Fitting an antibody to a minor tail protein

The surface that this antibody Fv covered on its target, a minor tail protein, was made of short strands, the loop between them, and a nearby stretch of helix and loop. It mixed hydrophobic side chains with polar ones.

Target sequence: MLVRHVAVFDEFGNVHTFGPGDDVPGWARILITNPSVWDRVAESAEDDGPPPRSGKGSGEGPWRAYAAQKGVDVSEADGREEIIALLQAAGVSVE

Starting antibody: VH: EVQLQESGPSLVKPSQTLSLTCSVTGDSITSGFWNWIRKFPGNKLEYMGYIFYTGNTGYSPSLKSRISITRDTSKNQHYLQLNSVTSEDTATYYCASQRIRNDEELRYWGQGTTLTVSS VL: DIVMTQSHKFMSTSVGHRVSITCKASQDVSFVVAWYQQKPGQSPKLLIYWADNRATGVPDRFTGSGSGTDFTLTISNVQSEDLADYFCQQGWSNSRTFGGGTKLEIK

Co-folded model of the target and the binder:
Amino acid sequence: MLVRHVAVFDEFGNVHTFGPGDDVPGWARILITNPSVWDRVAESAEDDGPPPRSGKGSGEGPWRAYAAQKGVDVSEADGREEIIALLQAAGVSVE
Amino acid sequence: EVQLQESGPSLVKPSQTLSLTCSVTGDSITSGFWNWIRKFPGNKLEYMGYIFYTGNTGYSPSLKSRISITRDTSKNQHYLQLNSVTSEDTATYYCASQRIRNDEELRYWGQGTTLTVSS
Amino acid sequence: DIVMTQSHKFMSTSVGHRVSITCKASQDVSFVVAWYQQKPGQSPKLLIYWADNRATGVPDRFTGSGSGTDFTLTISNVQSEDLADYFCQQGWSNSRTFGGGTKLEIK
């Protein structure tokens, strides 16, 4: 969750503001990549590395969340494999 | 570090089209928020418009009928075109950007290029 | 369009003093206001973003405050190198309008 107020500019040119306690929609979360504005839950189980490649939690959704956590823009990616390729190109662990 | 450099003519005649280039190094223009601003001789700044990393553009309402901002991602450049110029368009033109992911406002600025509209 | 008004076009002060530059928005812009410094012969430099956040590398004698329609840039312990024009800018609407500027002179 956020620890300070942020402003995000959407693709239509509209400004959206978020603060502590607000739900941040997925499109905005991707754009808020500065780690200092987020709660530091680095020991959280959901932040223990990349999603699995198969089974529970291996889908596109978890991989998009992982990319957002790592600050990699995957908004134009179509499907999990493209997301993984963008992460690898950015030097982010995918294993 | 991101660096921006404006280039183009220093003199344009009234009714012609002004065309300026912003060359970007240190970041890809497909990953940022790219803007044009101008400063008039009276020290007044005017925001002109932007091109978003998606390719979408937005323009100041006062310029919307005359302005076009485009890009060439292979050259890592974006462009300002302003049609039907008058002497009121004489200004120093800046390109500017904010960090990808929208962490700060217009952090990076080019050095500016002065353009005079005169007959 | 949202009009940003800096009521003082000129301000004069002395080294070591404190000065406050004001900016008023014609409508509510939340906290989405930035402040820029422009020294003679240079490009604008971001000082403050989102009303009260200092940009990287900006001395802590520069502080921003305000929300809604009333915003202030305060320079404490003014230095001779602070001779510049200062501009506010709203980022709430697509027009992203600048204030008219305040020129700070050092006696």

All structures and binding effects described here were computed, not measured. Residues are numbered sequentially along each chain, and those without a heavy-chain or light-chain label belong to the target.

At the start, heavy-chain Phe33, Tyr50 and Phe52 gathered around target Phe9, while the heavy-chain CDR3 loop reached target Leu31, Thr33 and Asn34. The light chain covered the strands around target Ala7 and Val15. Each candidate was built from the running best and compared with it.

1. The first candidate had lysine in place of heavy-chain Arg101, threonine in place of light-chain Ser30 and valine in place of light-chain Phe31. The prediction flagged a possible affinity loss. The arginine had rested against target Leu31 and Thr33, and the phenylalanine against His5, Val6, Ala7 and Thr17. Smaller side chains may have covered these less well, but the variant could not be placed reliably.

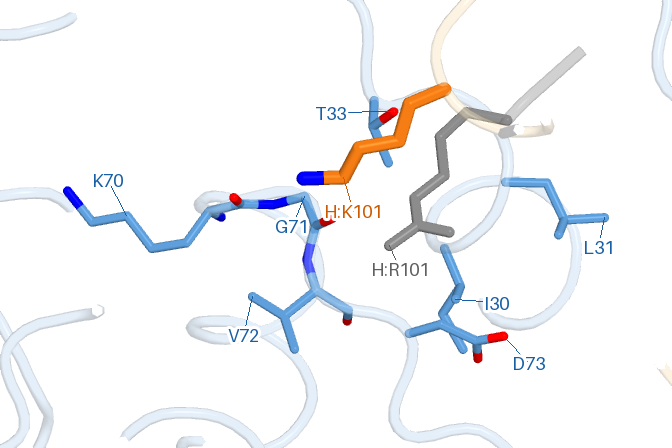
Lysine in place of heavy-chain Arg101, overlaid on the earlier pose near target Leu31 and Thr33, with the old side chain gray, the new orange and target residues blue. Each close-up shows one of several predicted models, with close polar atoms joined by dashes; the text goes by what most predictions agree on, which may be fewer bonds.

2. Next came alanine in place of heavy-chain Asn56, isoleucine in place of heavy-chain Asn102 and valine in place of light-chain Phe31. These were expected to weaken the complex. Alanine could not supply the hydrogen bond from heavy-chain Asn56 to the backbone of target Glu11, although the new contacts remained uncertain.

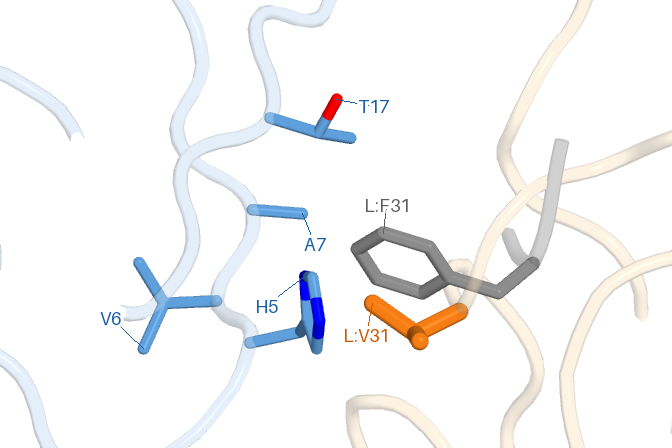
Valine in place of light-chain Phe31, beside target His5, Val6, Ala7 and Thr17.

3. Arginine in place of heavy-chain Asp103 was paired with isoleucine in place of light-chain Phe31. In silico, affinity fell. The pair reversed a charge beside target Asn34 and removed a flat ring from the strands. No dependable structure emerged to suggest which mattered.

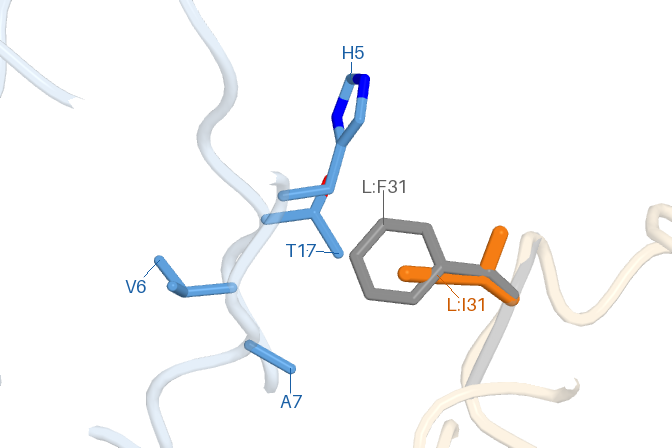
Isoleucine in place of light-chain Phe31, overlaid on the earlier pose near target His5 and Thr17.

4. This candidate carried glycine in place of heavy-chain Phe52, tyrosine in place of heavy-chain Asp103 and glutamate in place of light-chain Gly91. The modelled interaction was roughly preserved, and the running best stayed. The two heavy-chain positions gave up their contacts with target Phe9, Asp10, Glu11 and Asn34. Perhaps in compensation, the antibody shifted, the glutamate met Phe9, and heavy-chain Tyr50 hydrogen-bonded to the backbone of target Phe12.

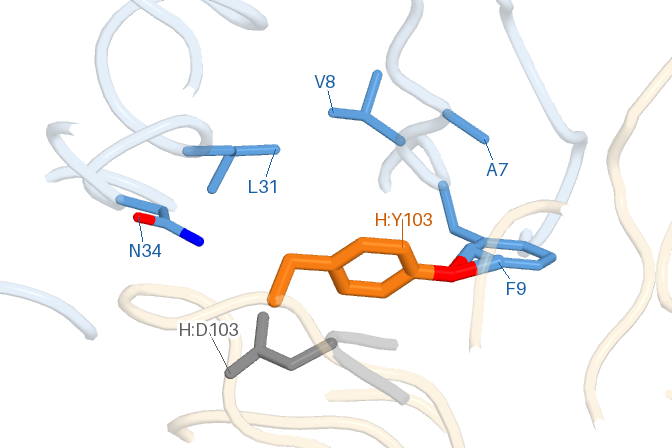
Tyrosine in place of heavy-chain Asp103, with target Phe9, Leu31 and Asn34.

5. Glutamate in place of heavy-chain Arg101 came with valine in place of light-chain Ser30 and leucine in place of light-chain Gly91. Binding was predicted to stay about the same, and none was kept. The glutamate only grazed target Leu31 and Thr33, while the leucine reached Phe9. That target ring also gained heavy-chain Gln98 and lost heavy-chain Phe52, suggesting an even trade.

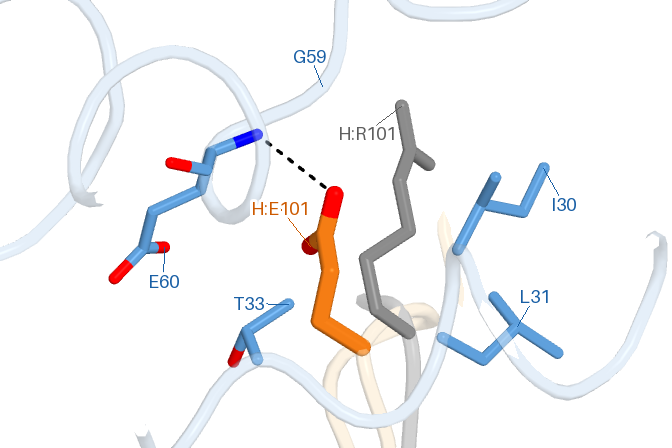
Glutamate in place of heavy-chain Arg101 near target Leu31 and Thr33, with the old binder overlaid on the new pose.

6. Given phenylalanine in place of heavy-chain Tyr53 and glutamine in place of light-chain Phe31, the model expected diminished binding. One substitution removed a hydroxyl from a ring touching target Leu31, and the other put a polar amide where a ring had covered Val6 and Ala7. The resulting pose was too uncertain to explain the loss.

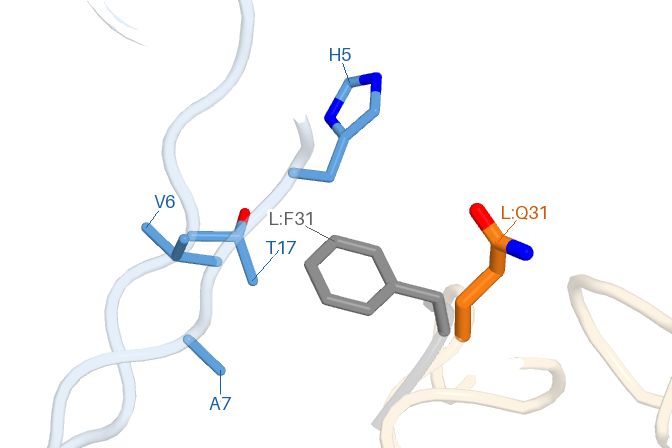
Glutamine in place of light-chain Phe31, overlaid on the earlier pose near target Val6 and Ala7.

7. This candidate had aspartate in place of heavy-chain Asn102, serine in place of heavy-chain Asp103 and glycine in place of heavy-chain Glu105. The prediction flagged a possible affinity gain, and it became the running best. Where the asparagine had only brushed the target, the aspartate hydrogen-bonded to the backbones of Thr33 and Asn34 and the side chain of Thr33, while its own backbone bonded to that of Leu31. A carboxylate readily accepts hydrogen bonds from backbone amides and hydroxyls, which plausibly suited this loop. The serine lay against target Phe9, and the glycine made no lasting contact. No substitution was tested alone, so the credit belonged to the set.

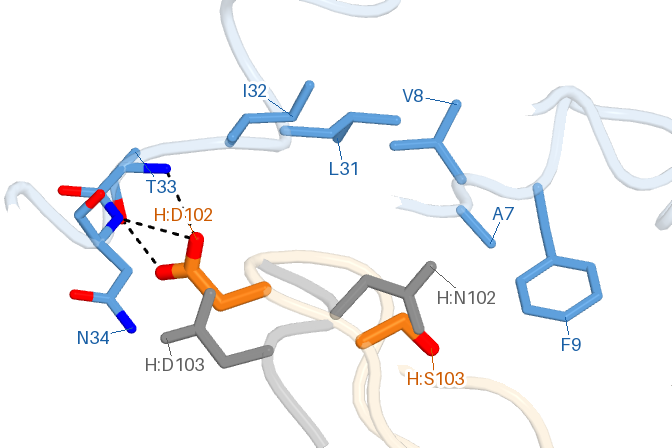
Aspartate in place of heavy-chain Asn102 and serine in place of heavy-chain Asp103, with target Phe9, Leu31, Thr33 and Asn34.

8. Leucine in place of both heavy-chain Phe33 and heavy-chain Ile100 accompanied histidine in place of heavy-chain Ser103. A weaker complex was expected. The leucines kept the contacts with target Phe9 and Leu31, but the histidine touched Val8 instead of Phe9. Contacts lost elsewhere, at target Glu11, Phe12 and Asn14, may have contributed.

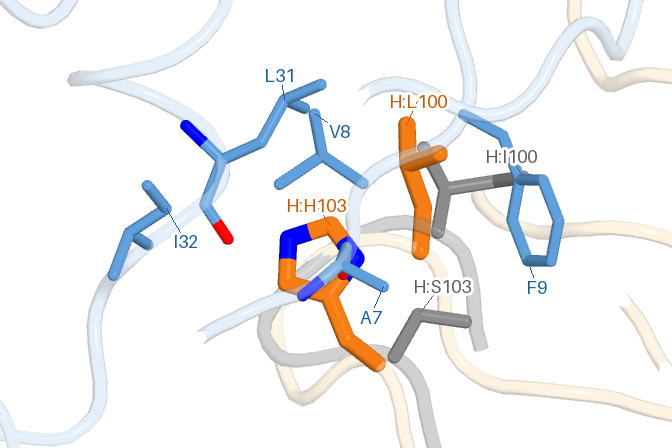
Histidine in place of heavy-chain Ser103 and leucine in place of heavy-chain Ile100, with target Val8, Phe9 and Leu31.

9. With tyrosine in place of heavy-chain Phe52 and phenylalanine in place of heavy-chain Ile100, computed affinity dropped. The tyrosine gained a hydrogen bond to the backbone of target Phe9, and the new phenylalanine traded Leu31 for Thr33, Asn34 and Pro35. However, the antibody moved and lost bonds to the backbones of Glu11 and Phe12, possibly outweighing the new one.

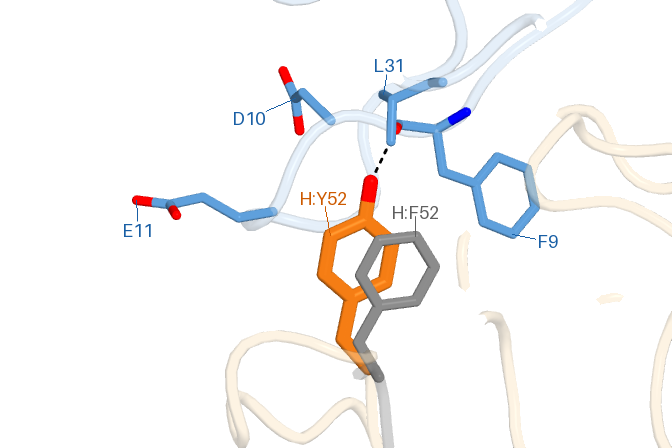
Tyrosine in place of heavy-chain Phe52 near target Phe9, Asp10 and Glu11, with the old binder overlaid on the new pose.

10. In the candidate with threonine in place of heavy-chain Phe33 and leucine in place of heavy-chain Ile100, the modelled interaction was weakened. The small threonine no longer held target Phe9, and the leucine left Leu31 to skim Thr33. In the shifted pose, heavy-chain Asp102 lost its bonds to the backbones of target Leu31 and Thr33, a likely cost.

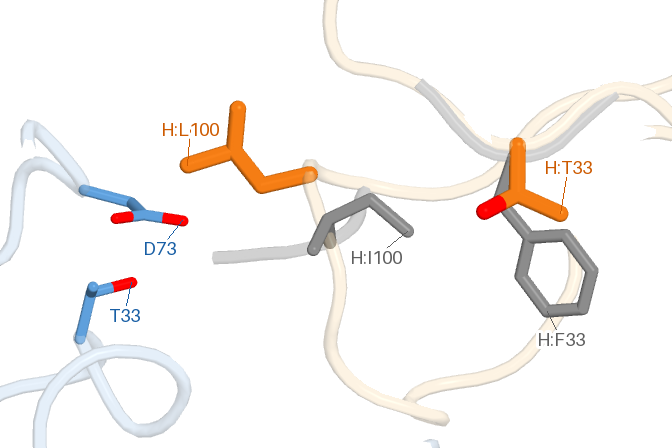
Leucine in place of heavy-chain Ile100 and threonine in place of heavy-chain Phe33, with target Thr33 and Asp73 and the old binder overlaid.

11. Serine in place of heavy-chain Asn56, asparagine in place of heavy-chain Arg101 and methionine in place of light-chain Trp50 were together predicted to weaken binding. Each shrank a contacting side chain, respectively at target Glu11 and Phe12, Leu31 and Thr33, and Val6 and Ala7. Lost coverage was a plausible cause, though no trustworthy pose confirmed it.

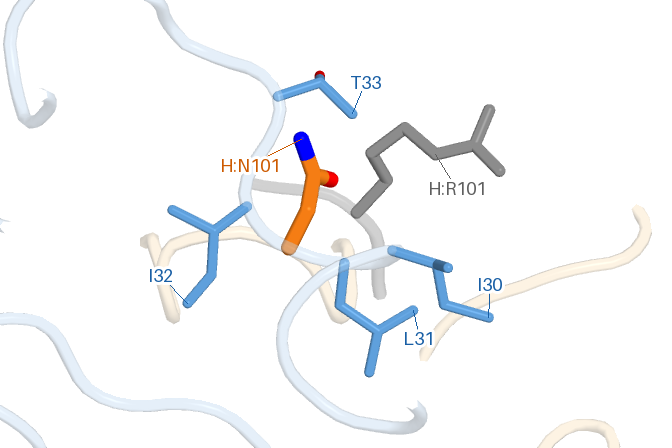
Asparagine in place of heavy-chain Arg101, overlaid on the earlier pose near target Leu31 and Thr33.

12. Given phenylalanine in place of heavy-chain Tyr50, leucine in place of heavy-chain Asp102 and tyrosine in place of light-chain Phe31, the model expected greatly diminished binding. The new arrangement was unresolved, but the heavy chain had lost the hydroxyl that bonded to target Phe12 and the carboxylate that held Thr33 and Asn34. Nonpolar replacements could supply neither.

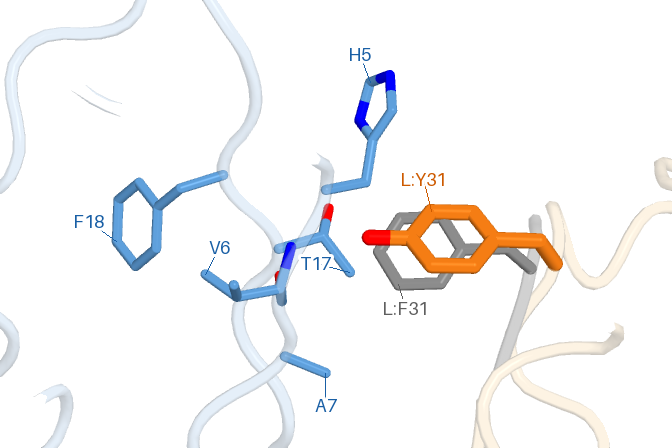
Tyrosine in place of light-chain Phe31, overlaid on the earlier pose near target His5, Val6 and Thr17.

13. Phenylalanine in place of heavy-chain Tyr50 returned, with aspartate in place of heavy-chain Asn56 and glycine in place of heavy-chain Asp102. The prediction flagged a possible large affinity loss. The same hydroxyl and carboxylate were missing, and a negative charge was added near target Glu11. Without a settled pose, missing bonds and charge repulsion remained conjectures.

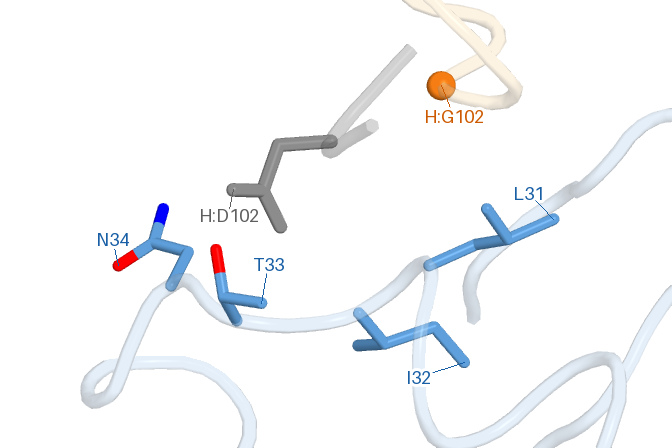
Glycine in place of heavy-chain Asp102, overlaid on the earlier pose near target Leu31, Thr33 and Asn34.

14. Methionine in place of heavy-chain Ile100 joined serine in place of light-chain Asp52 and leucine in place of light-chain Gly91. These were expected to strengthen the complex, and all entered the running best. The methionine kept the contact with target Leu31, the serine had no stable partner, and the leucine pressed against Phe9, which glycine had hardly reached. As the pose shifted, light-chain Trp50 also met target Phe9, while heavy-chain Phe52 left it. Better hydrophobic cover from the light chain may explain the gain, although the same leucine had brought no net benefit with its partners in candidate 5.

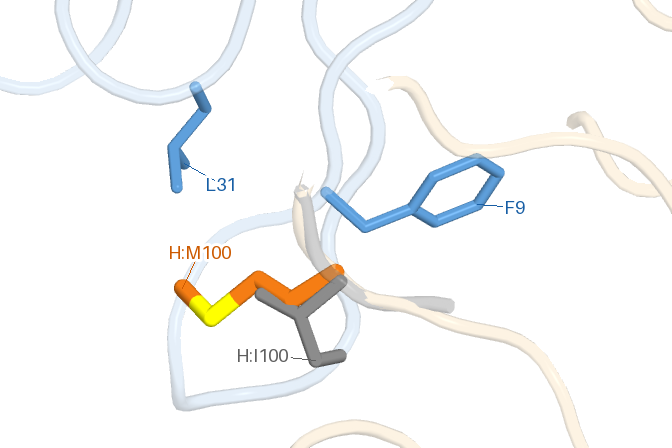
Methionine in place of heavy-chain Ile100 near target Phe9 and Leu31, with the old binder overlaid on the new pose.

15. Tyrosine in place of heavy-chain Gly58 was paired with threonine in place of light-chain Phe31. In silico, affinity rose, making this the running best. The tyrosine made no lasting contact, and the threonine kept only target His5 from the old ring's partners. The antibody resettled, bringing heavy-chain Phe52 onto target Phe12 and Gly13 and moving heavy-chain Met100 from target Leu31 to Phe9. Hydrogen bonds to the backbones of Glu11 and Phe12 disappeared, so the contacts did not clearly explain the gain.

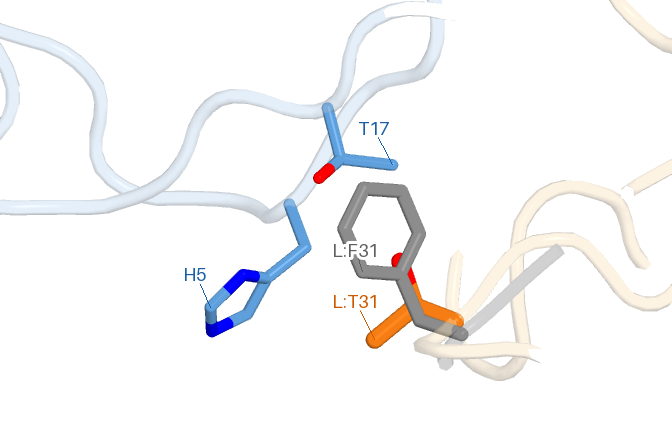
Threonine in place of light-chain Phe31 near target His5 and Thr17, with the old binder overlaid on the new pose.

16. With isoleucine in place of heavy-chain Thr30 and serine in place of light-chain Tyr49, the modelled interaction was greatly weakened. Neither new residue held the target, and of the old pair only the framework tyrosine had brushed it, at Asn34. The pose moved, and the backbone of light-chain Ser52 lost a hydrogen bond to target Arg4. Direct contacts explained little, but the tyrosine may have supported neighbouring binding loops.

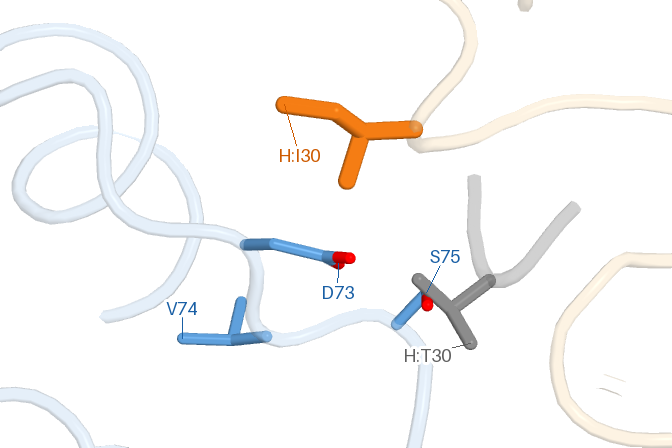
Isoleucine in place of heavy-chain Thr30, with target Asp73, Val74 and Ser75 and the old binder overlaid.

17. Isoleucine in place of heavy-chain Phe33, glutamine in place of heavy-chain Arg101 and glutamate in place of light-chain Arg96 were predicted to weaken binding sharply. They removed a ring from target Phe9 and Gly13, shortened a side chain touching Thr33 and reversed a charge near Phe9. Any might have contributed, and the complex could not be modelled reliably.

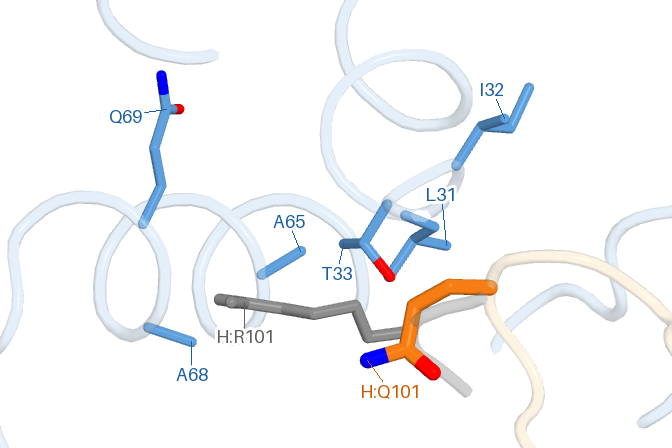
Glutamine in place of heavy-chain Arg101, with target Leu31, Ile32 and Thr33.

18. Given tyrosine in place of heavy-chain Thr54, phenylalanine in place of heavy-chain Asp102 and leucine in place of light-chain Val32, the model expected much poorer binding. Bulk was added near target Glu11, Ala7 and Val15, and phenylalanine could not reproduce the aspartate's side-chain bonds to Thr33 and Asn34. Their loss was a likely factor, though the new geometry was uncertain.

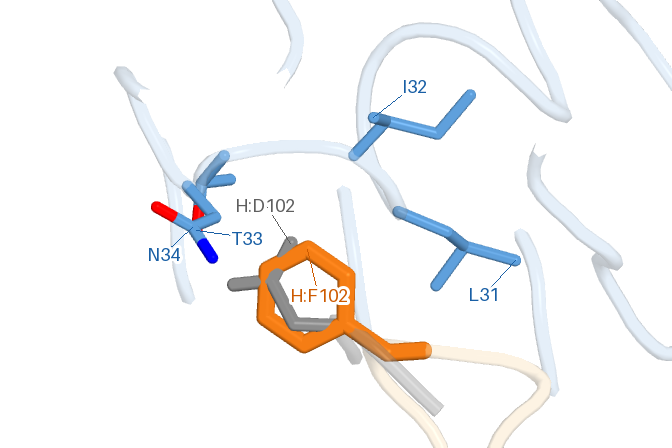
Phenylalanine in place of heavy-chain Asp102, overlaid on the earlier pose near target Leu31, Thr33 and Asn34.

The best design overall was candidate 15, which also carried the substitutions from candidates 7 and 14. It was predicted to bind far better than the starting antibody, with moderate confidence in its modelled interface.

Final antibody: VH: EVQLQESGPSLVKPSQTLSLTCSVTGDSITSGFWNWIRKFPGNKLEYMGYIFYTGNTYYSPSLKSRISITRDTSKNQHYLQLNSVTSEDTATYYCASQRMRDSEGLRYWGQGTTLTVSS VL: DIVMTQSHKFMSTSVGHRVSITCKASQDVSTVVAWYQQKPGQSPKLLIYWASNRATGVPDRFTGSGSGTDFTLTISNVQSEDLADYFCQQLWSNSRTFGGGTKLEIK

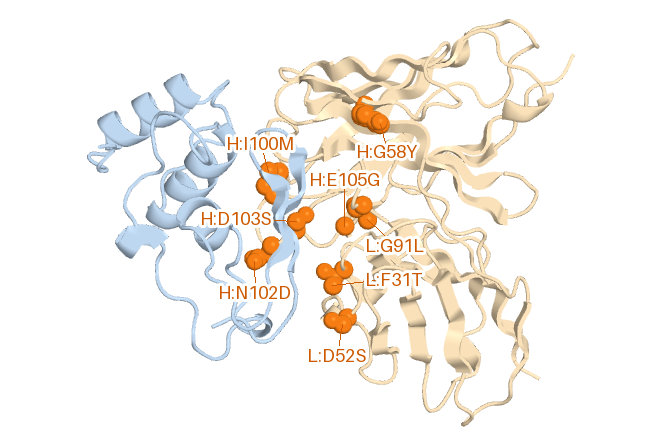
The final complex, with the target pale blue, the antibody pale orange and side chains that differ from the start as orange spheres.

For this target, the predictions favored a polar anchor beside a hydrophobic cluster. The anchor was heavy-chain Asp102, whose short carboxylate bonded to target Thr33 and Asn34, with heavy-chain Arg101 alongside. The cluster surrounded target Phe9 with the aromatic rings of heavy-chain Phe33 and light-chain Trp50 and the flexible side chains of heavy-chain Met100 and Gln98. Nearby, the ring of heavy-chain Phe52 covered the target loop from Glu11 to Gly13.

Along the strands, the favored design set nonpolar light-chain Val32 and Trp92 against target Val15. It met target Arg4 and His5 with small polar residues: light-chain Ser52 and Asn53 made hydrogen bonds, and light-chain Thr31 supplied packing. That last position did not need a ring, although every candidate with another replacement there fared worse.

The predictions argued against a hydrophobic residue or glycine in place of heavy-chain Asp102, and against smaller, nonaromatic residues in place of heavy-chain Phe33. They also suggested care at heavy-chain Thr30 and light-chain Tyr49, despite their scant contact. Because substitutions always came in groups, each of these preferences remained an inference.